The target is antibiotic biosynthesis monooxygenase from Zymomonas: MPNKKEYKTVVAVIHALPQYDDEVEKGLSDLAIQVRAEPGNVTFMPYRNVSESHSYIVYEIYQNETAFLQHVNAHYTRAFNKMLETAAKGGKSQVLEVSDIL

The starting antibody Fv, with heavy (HC) and light (LC) chains each numbered sequentially: VH: EVQLVQSGAEVKKPGASVKVSCKASGYTFTDYFIHWVRQAPGQGLEWIGGIIAKYRGAIYRRKFQGRVTMTADTSTSTVYMELSSLRSEDTAVYYCARLDSLYFDYWGQGTLVTVSS VL: DVQVTQSPSSLSASVGDRVTITCRSSQSINPIIPLNTLSWYLHKPGKAPQLLIYEISKRASGVPDRFSGSGSGTDFTLTISSLQPEDFATYYCMQDYPGLFTFGQGTKVEIK

Every structure here is computed, and every effect reflects how a prediction rates the interface, not a measurement.

## Design 1

What does D to E at HC position 100 do?

It is predicted to weaken binding greatly. HC D100 only grazes target K82, yet with the longer acid the antibody cannot be placed reliably. That faint contact does not explain the loss.

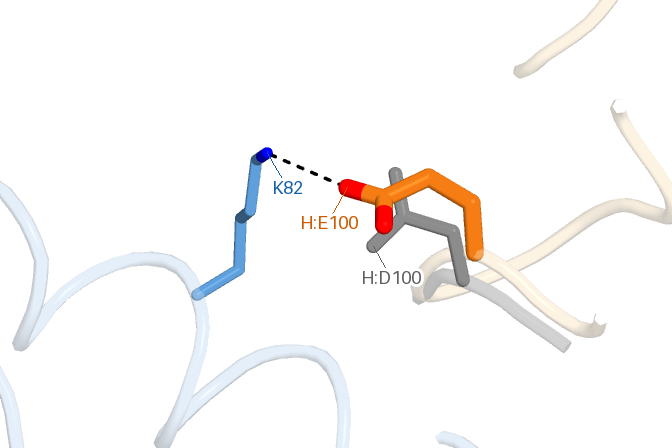
D to E at HC position 100 beside target K82, with the old side chain gray, the new orange and the target blue. Throughout, dashed lines are the polar contacts of just the one model drawn; only those that persist from model to model count as bonds in the text.

## Design 2

How does F to S at HC position 33 fare?

It comes out behind in the prediction. HC F33 rests against target V72 and N73, whereas serine hardly reaches N73, and HC H35 loses its hydrogen bond to that residue. This helical patch probably favors a large nonpolar side chain.

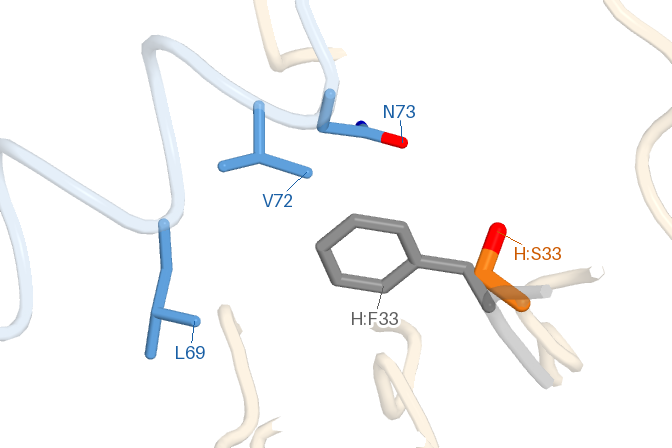
F to S at HC position 33, with target L69, V72 and N73.

## Design 3

What about I to Q at HC position 59 with L to D at HC position 102?

The pair falls far behind in the prediction, with no dependable pose. HC I59 had covered target L69, Q70 and N73, while HC L102 brushed target R78. Losing nonpolar surface may matter, but neither mutation is isolated.

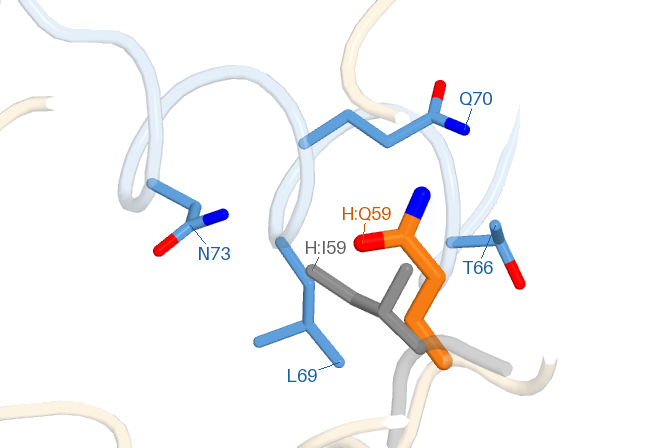
I to Q at HC position 59, overlaid on the earlier pose, with target L69, Q70 and N73.

## Design 4

What follows from S to Q at HC position 101, D to L at LC position 96 and F to T at LC position 101?

Predicted binding weakens sharply, and the pose becomes uncertain. Previously, target R78 had a backbone hydrogen bond with HC S101 and a salt bridge with LC D96, while LC F101 met target N73. Leucine cannot form that bridge, which is one possible cause.

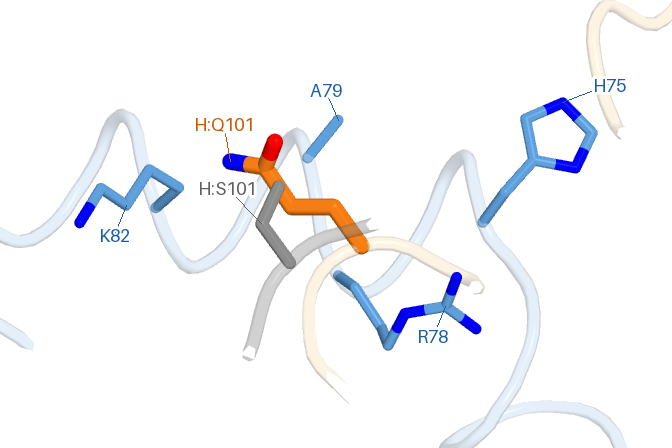
S to Q at HC position 101, overlaid on the earlier pose, with target H75, R78 and K82.

## Design 5

How do F to Q at HC position 33, D to T at HC position 100 and D to R at LC position 96 combine?

They come out far behind in the prediction, without a credible pose. The ring against target V72 and N73 is gone, and a positive charge replaces the acid paired with target R78. Repulsion is plausible, though any of these mutations could contribute.

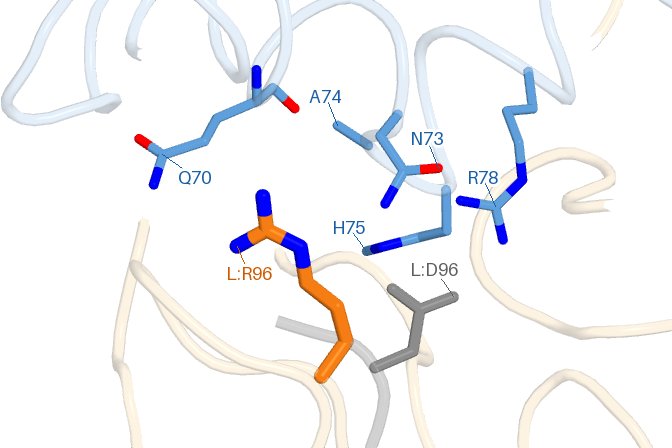
D to R at LC position 96, overlaid on the earlier pose, with target H75 and R78.

## Design 6

What happens with G to R at HC position 57, and I to T at both HC position 59 and LC position 33?

Binding is predicted to weaken greatly, and the new contacts cannot be trusted. HC G57 lay near target L69, where arginine may not fit. The threonines also offer less nonpolar surface to target L69 and target I33.

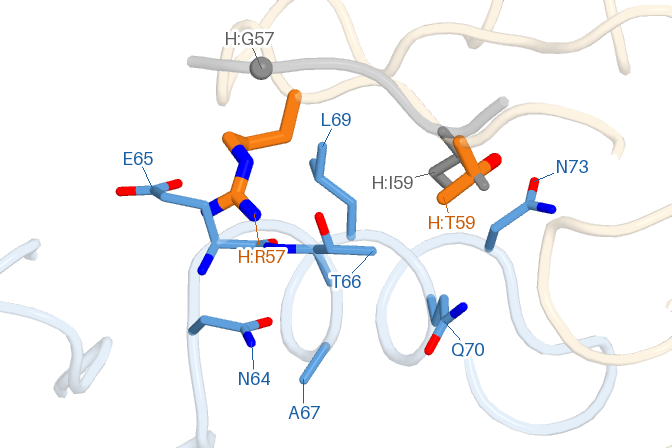
G to R at HC position 57 and I to T at HC position 59, overlaid on the earlier pose, with target T66 and L69.

## Design 7

What about F to T at HC position 33, L to D at HC position 99 and L to I at LC position 100?

This design lands far behind in the prediction, with no settled pose. LC L100 only skimmed target N73, so the likelier costs are lost packing of HC F33 against target V72 and N73, or of HC L99 against target R78.

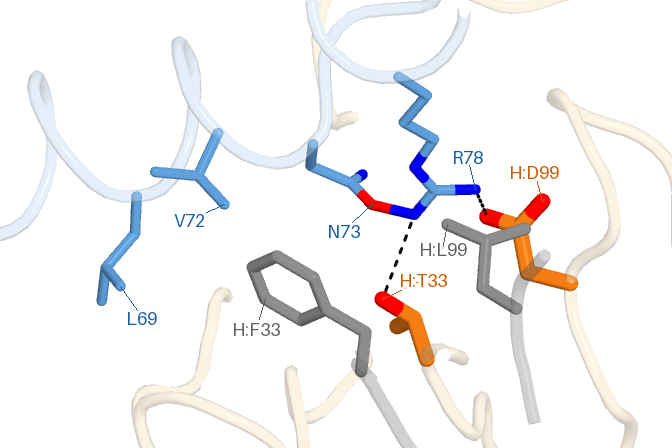
F to T at HC position 33 and L to D at HC position 99, with target V72, N73 and R78.

## Design 8

What comes of A to Q at HC position 58, S to G at HC position 101 and P to L at LC position 98?

Predicted binding is about unchanged, so the working design stays. HC Q58 remains peripheral, and HC G101 keeps the backbone hydrogen bond to target R78, which needs no side chain. LC position 98 trades target A74 and Y76 for E38 and Q70.

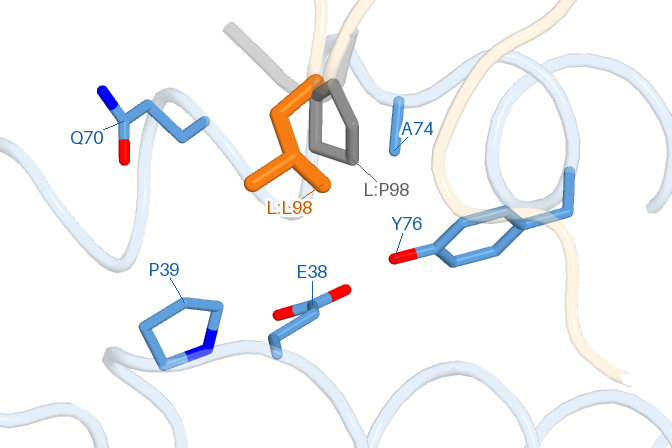
P to L at LC position 98, with target E38, Q70, A74 and Y76.

## Design 9

How do T to L at LC position 37 and D to Q at LC position 96 fare?

They are predicted to weaken binding severely, leaving no reliable pose. LC T37 sat against target H75, where leucine may be too bulky, and glutamine lacks the charge that paired with target R78. Either could be responsible.

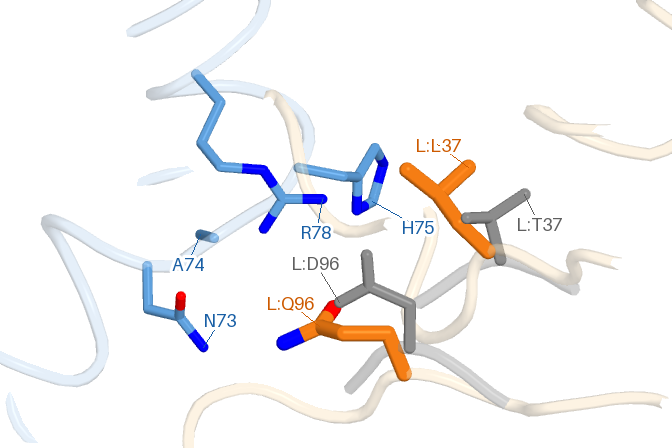
T to L at LC position 37 and D to Q at LC position 96, overlaid on the earlier pose, with target H75 and R78.

## Design 10

What about F to H at HC position 33 with L to Q at LC position 35?

The pair comes out behind in the prediction. Histidine keeps the ring's contacts, reaches target R78 and hydrogen bonds to target N73. LC Q35, however, gives up leucine's packing against target A37. An added hydrogen bond does not guarantee a net gain.

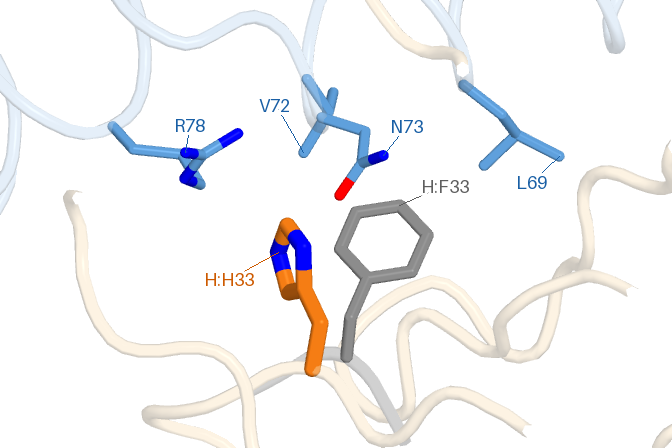
F to H at HC position 33, with target V72, N73 and R78.

## Design 11

What follows from T to D at HC position 30, N to G at LC position 36 and P to L at LC position 98?

Together they are predicted to strengthen binding, and this becomes the working design. LC L98 lies against target E38 and P39 instead of proline's A74 and Y76, and HC D100 gains a backbone hydrogen bond to target R78. HC position 30 makes no lasting contact, and LC position 36 still only grazes target H75. The same leucine appeared in design 8 without a gain, so it cannot take sole credit.

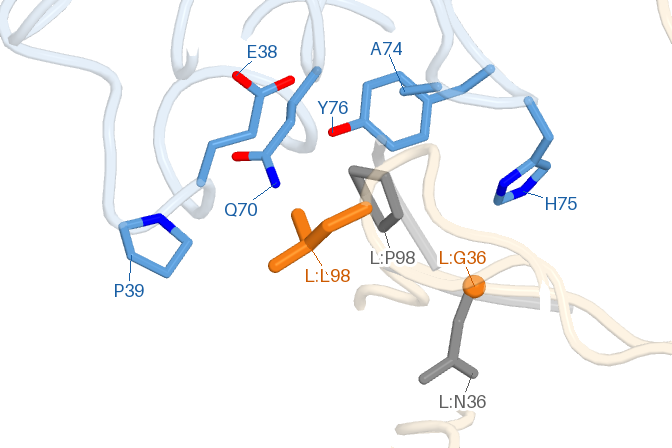
N to G at LC position 36 and P to L at LC position 98, with target E38, P39 and H75.

## Design 12

How do F to V at HC position 33, L to F at LC position 35 and L to I at LC position 98 combine?

They fall far behind in the prediction. HC V33 loses target V72, LC F35 loses target Y76, and LC I98 leaves target E38 and P39 for Q70. The salt bridge from HC D31 to target K92 also disappears. All the replacements are nonpolar, suggesting that shape matters too.

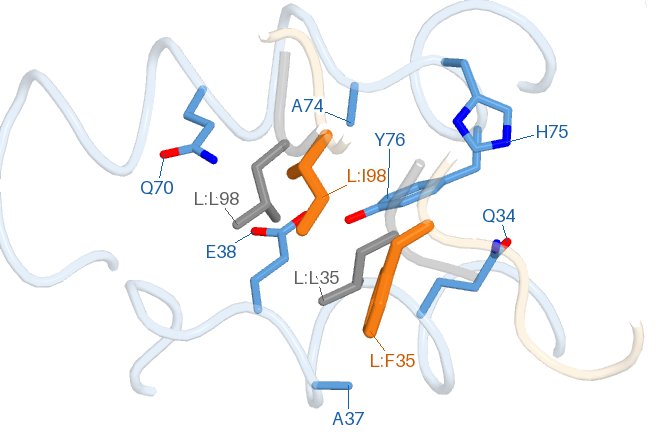
L to F at LC position 35 and L to I at LC position 98, with target A37, E38, Q70 and Y76.

## Design 13

What does Y to D at HC position 103 do?

It comes out ahead in the prediction and is kept. Neither residue holds a steady target contact, so the effect is probably indirect. Target Q70 gains a backbone hydrogen bond with LC L98 and packing from LC L100, while HC D100 loses a salt bridge to target K82.

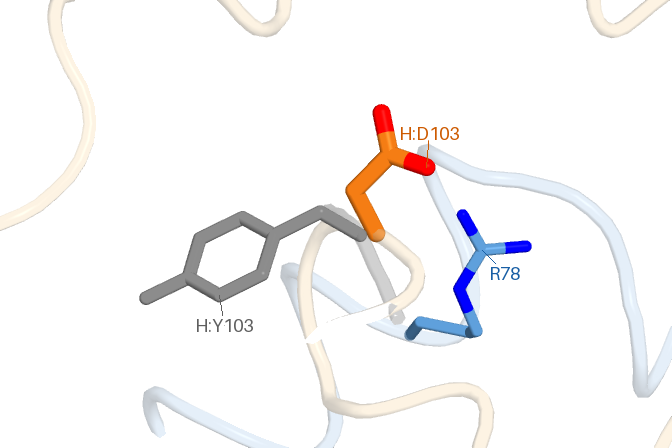
Y to D at HC position 103, with target R78.

## Design 14

What about L to M at LC position 100?

The prediction is about level, and leucine stays. Both side chains lie against target Q70, so methionine seems a comparable nonpolar substitute, although LC L98 loses its backbone hydrogen bond there.

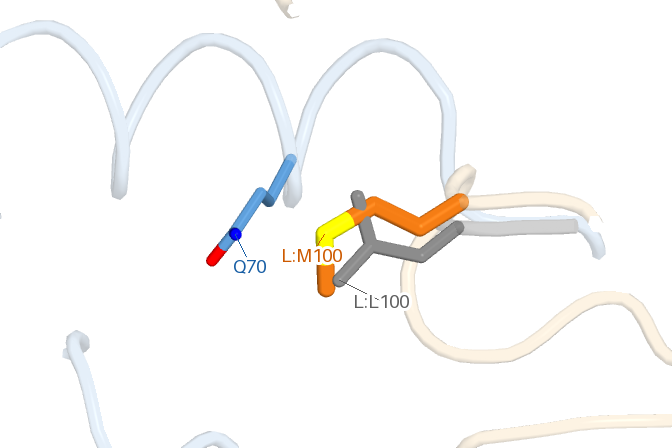
L to M at LC position 100, with target Q70.

## Design 15

How do F to E at HC position 104 and T to V at LC position 37 fare?

They are predicted to strengthen binding, and both join the working design. Valine, similar in shape to threonine, stays against target H75, while HC position 104 has no steady contact either way. HC L102 now settles against target R78 and K82, as HC L99 and S101 give up packing there. The loop may be rearranging, but neither mutation can be credited alone.

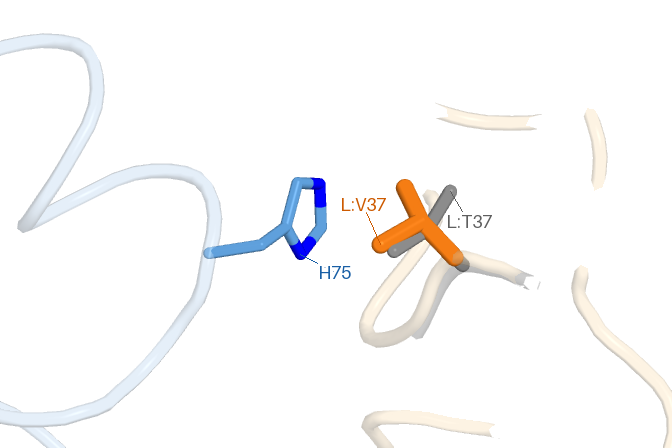
T to V at LC position 37, with target H75.

## Design 16

What happens with K to R at HC position 54, L to G at LC position 35 and L to Y at LC position 100?

Predicted binding holds about steady, and none is kept. HC R54 gains a hydrogen bond to the backbone of target S93, and LC Y100 stays against target Q70. LC G35 swaps packing against target A37 and Y76 for backbone hydrogen bonds to Q34 and H75. LC P34 takes over the vacated surface, perhaps compensating.

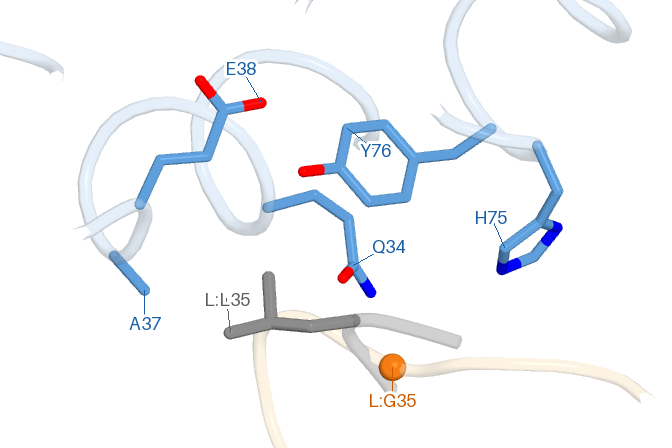
L to G at LC position 35, with target Q34, A37, H75 and Y76.

## What the predictions favor

Design 15 is the best overall, far ahead of the start in the prediction: VH: EVQLVQSGAEVKKPGASVKVSCKASGYTFDDYFIHWVRQAPGQGLEWIGGIIAKYRGAIYRRKFQGRVTMTADTSTSTVYMELSSLRSEDTAVYYCARLDSLDEDYWGQGTLVTVSS VL: DVQVTQSPSSLSASVGDRVTITCRSSQSINPIIPLGVLSWYLHKPGKAPQLLIYEISKRASGVPDRFSGSGSGTDFTLTISSLQPEDFATYYCMQDYLGLFTFGQGTKVEIK

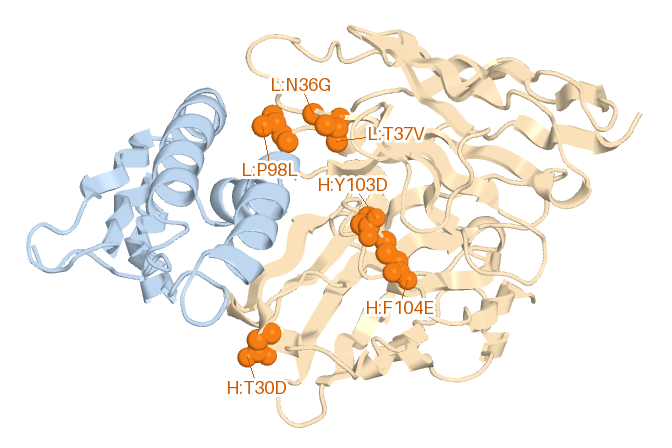
The final complex, with the target pale blue, the binder pale orange and the changed side chains as orange spheres.

What, then, does this target want from a binder?

The predictions favor nonpolar cover for the target helix bearing L69, V72 and N73: aromatic HC F33 and Y55 and aliphatic HC I59, with HC H35 hydrogen bonding to N73. Acids at LC position 96 and HC position 31 pair with target R78 and K92 respectively, and HC L102 lies along target R78 to K82. Aliphatic LC I33, L35 and L98 cover the target stretch from I33 to P39, while compact LC V37 meets target H75.

Positions without direct contact matter too. Aspartate is favored over tyrosine at HC position 103, and acids at HC positions 30 and 104 belong to favorable combinations.

The predictions argue against shrinking HC F33 or lengthening HC D100. Every design that replaces LC D96 or makes HC I59 polar also falls far behind, though always alongside other mutations.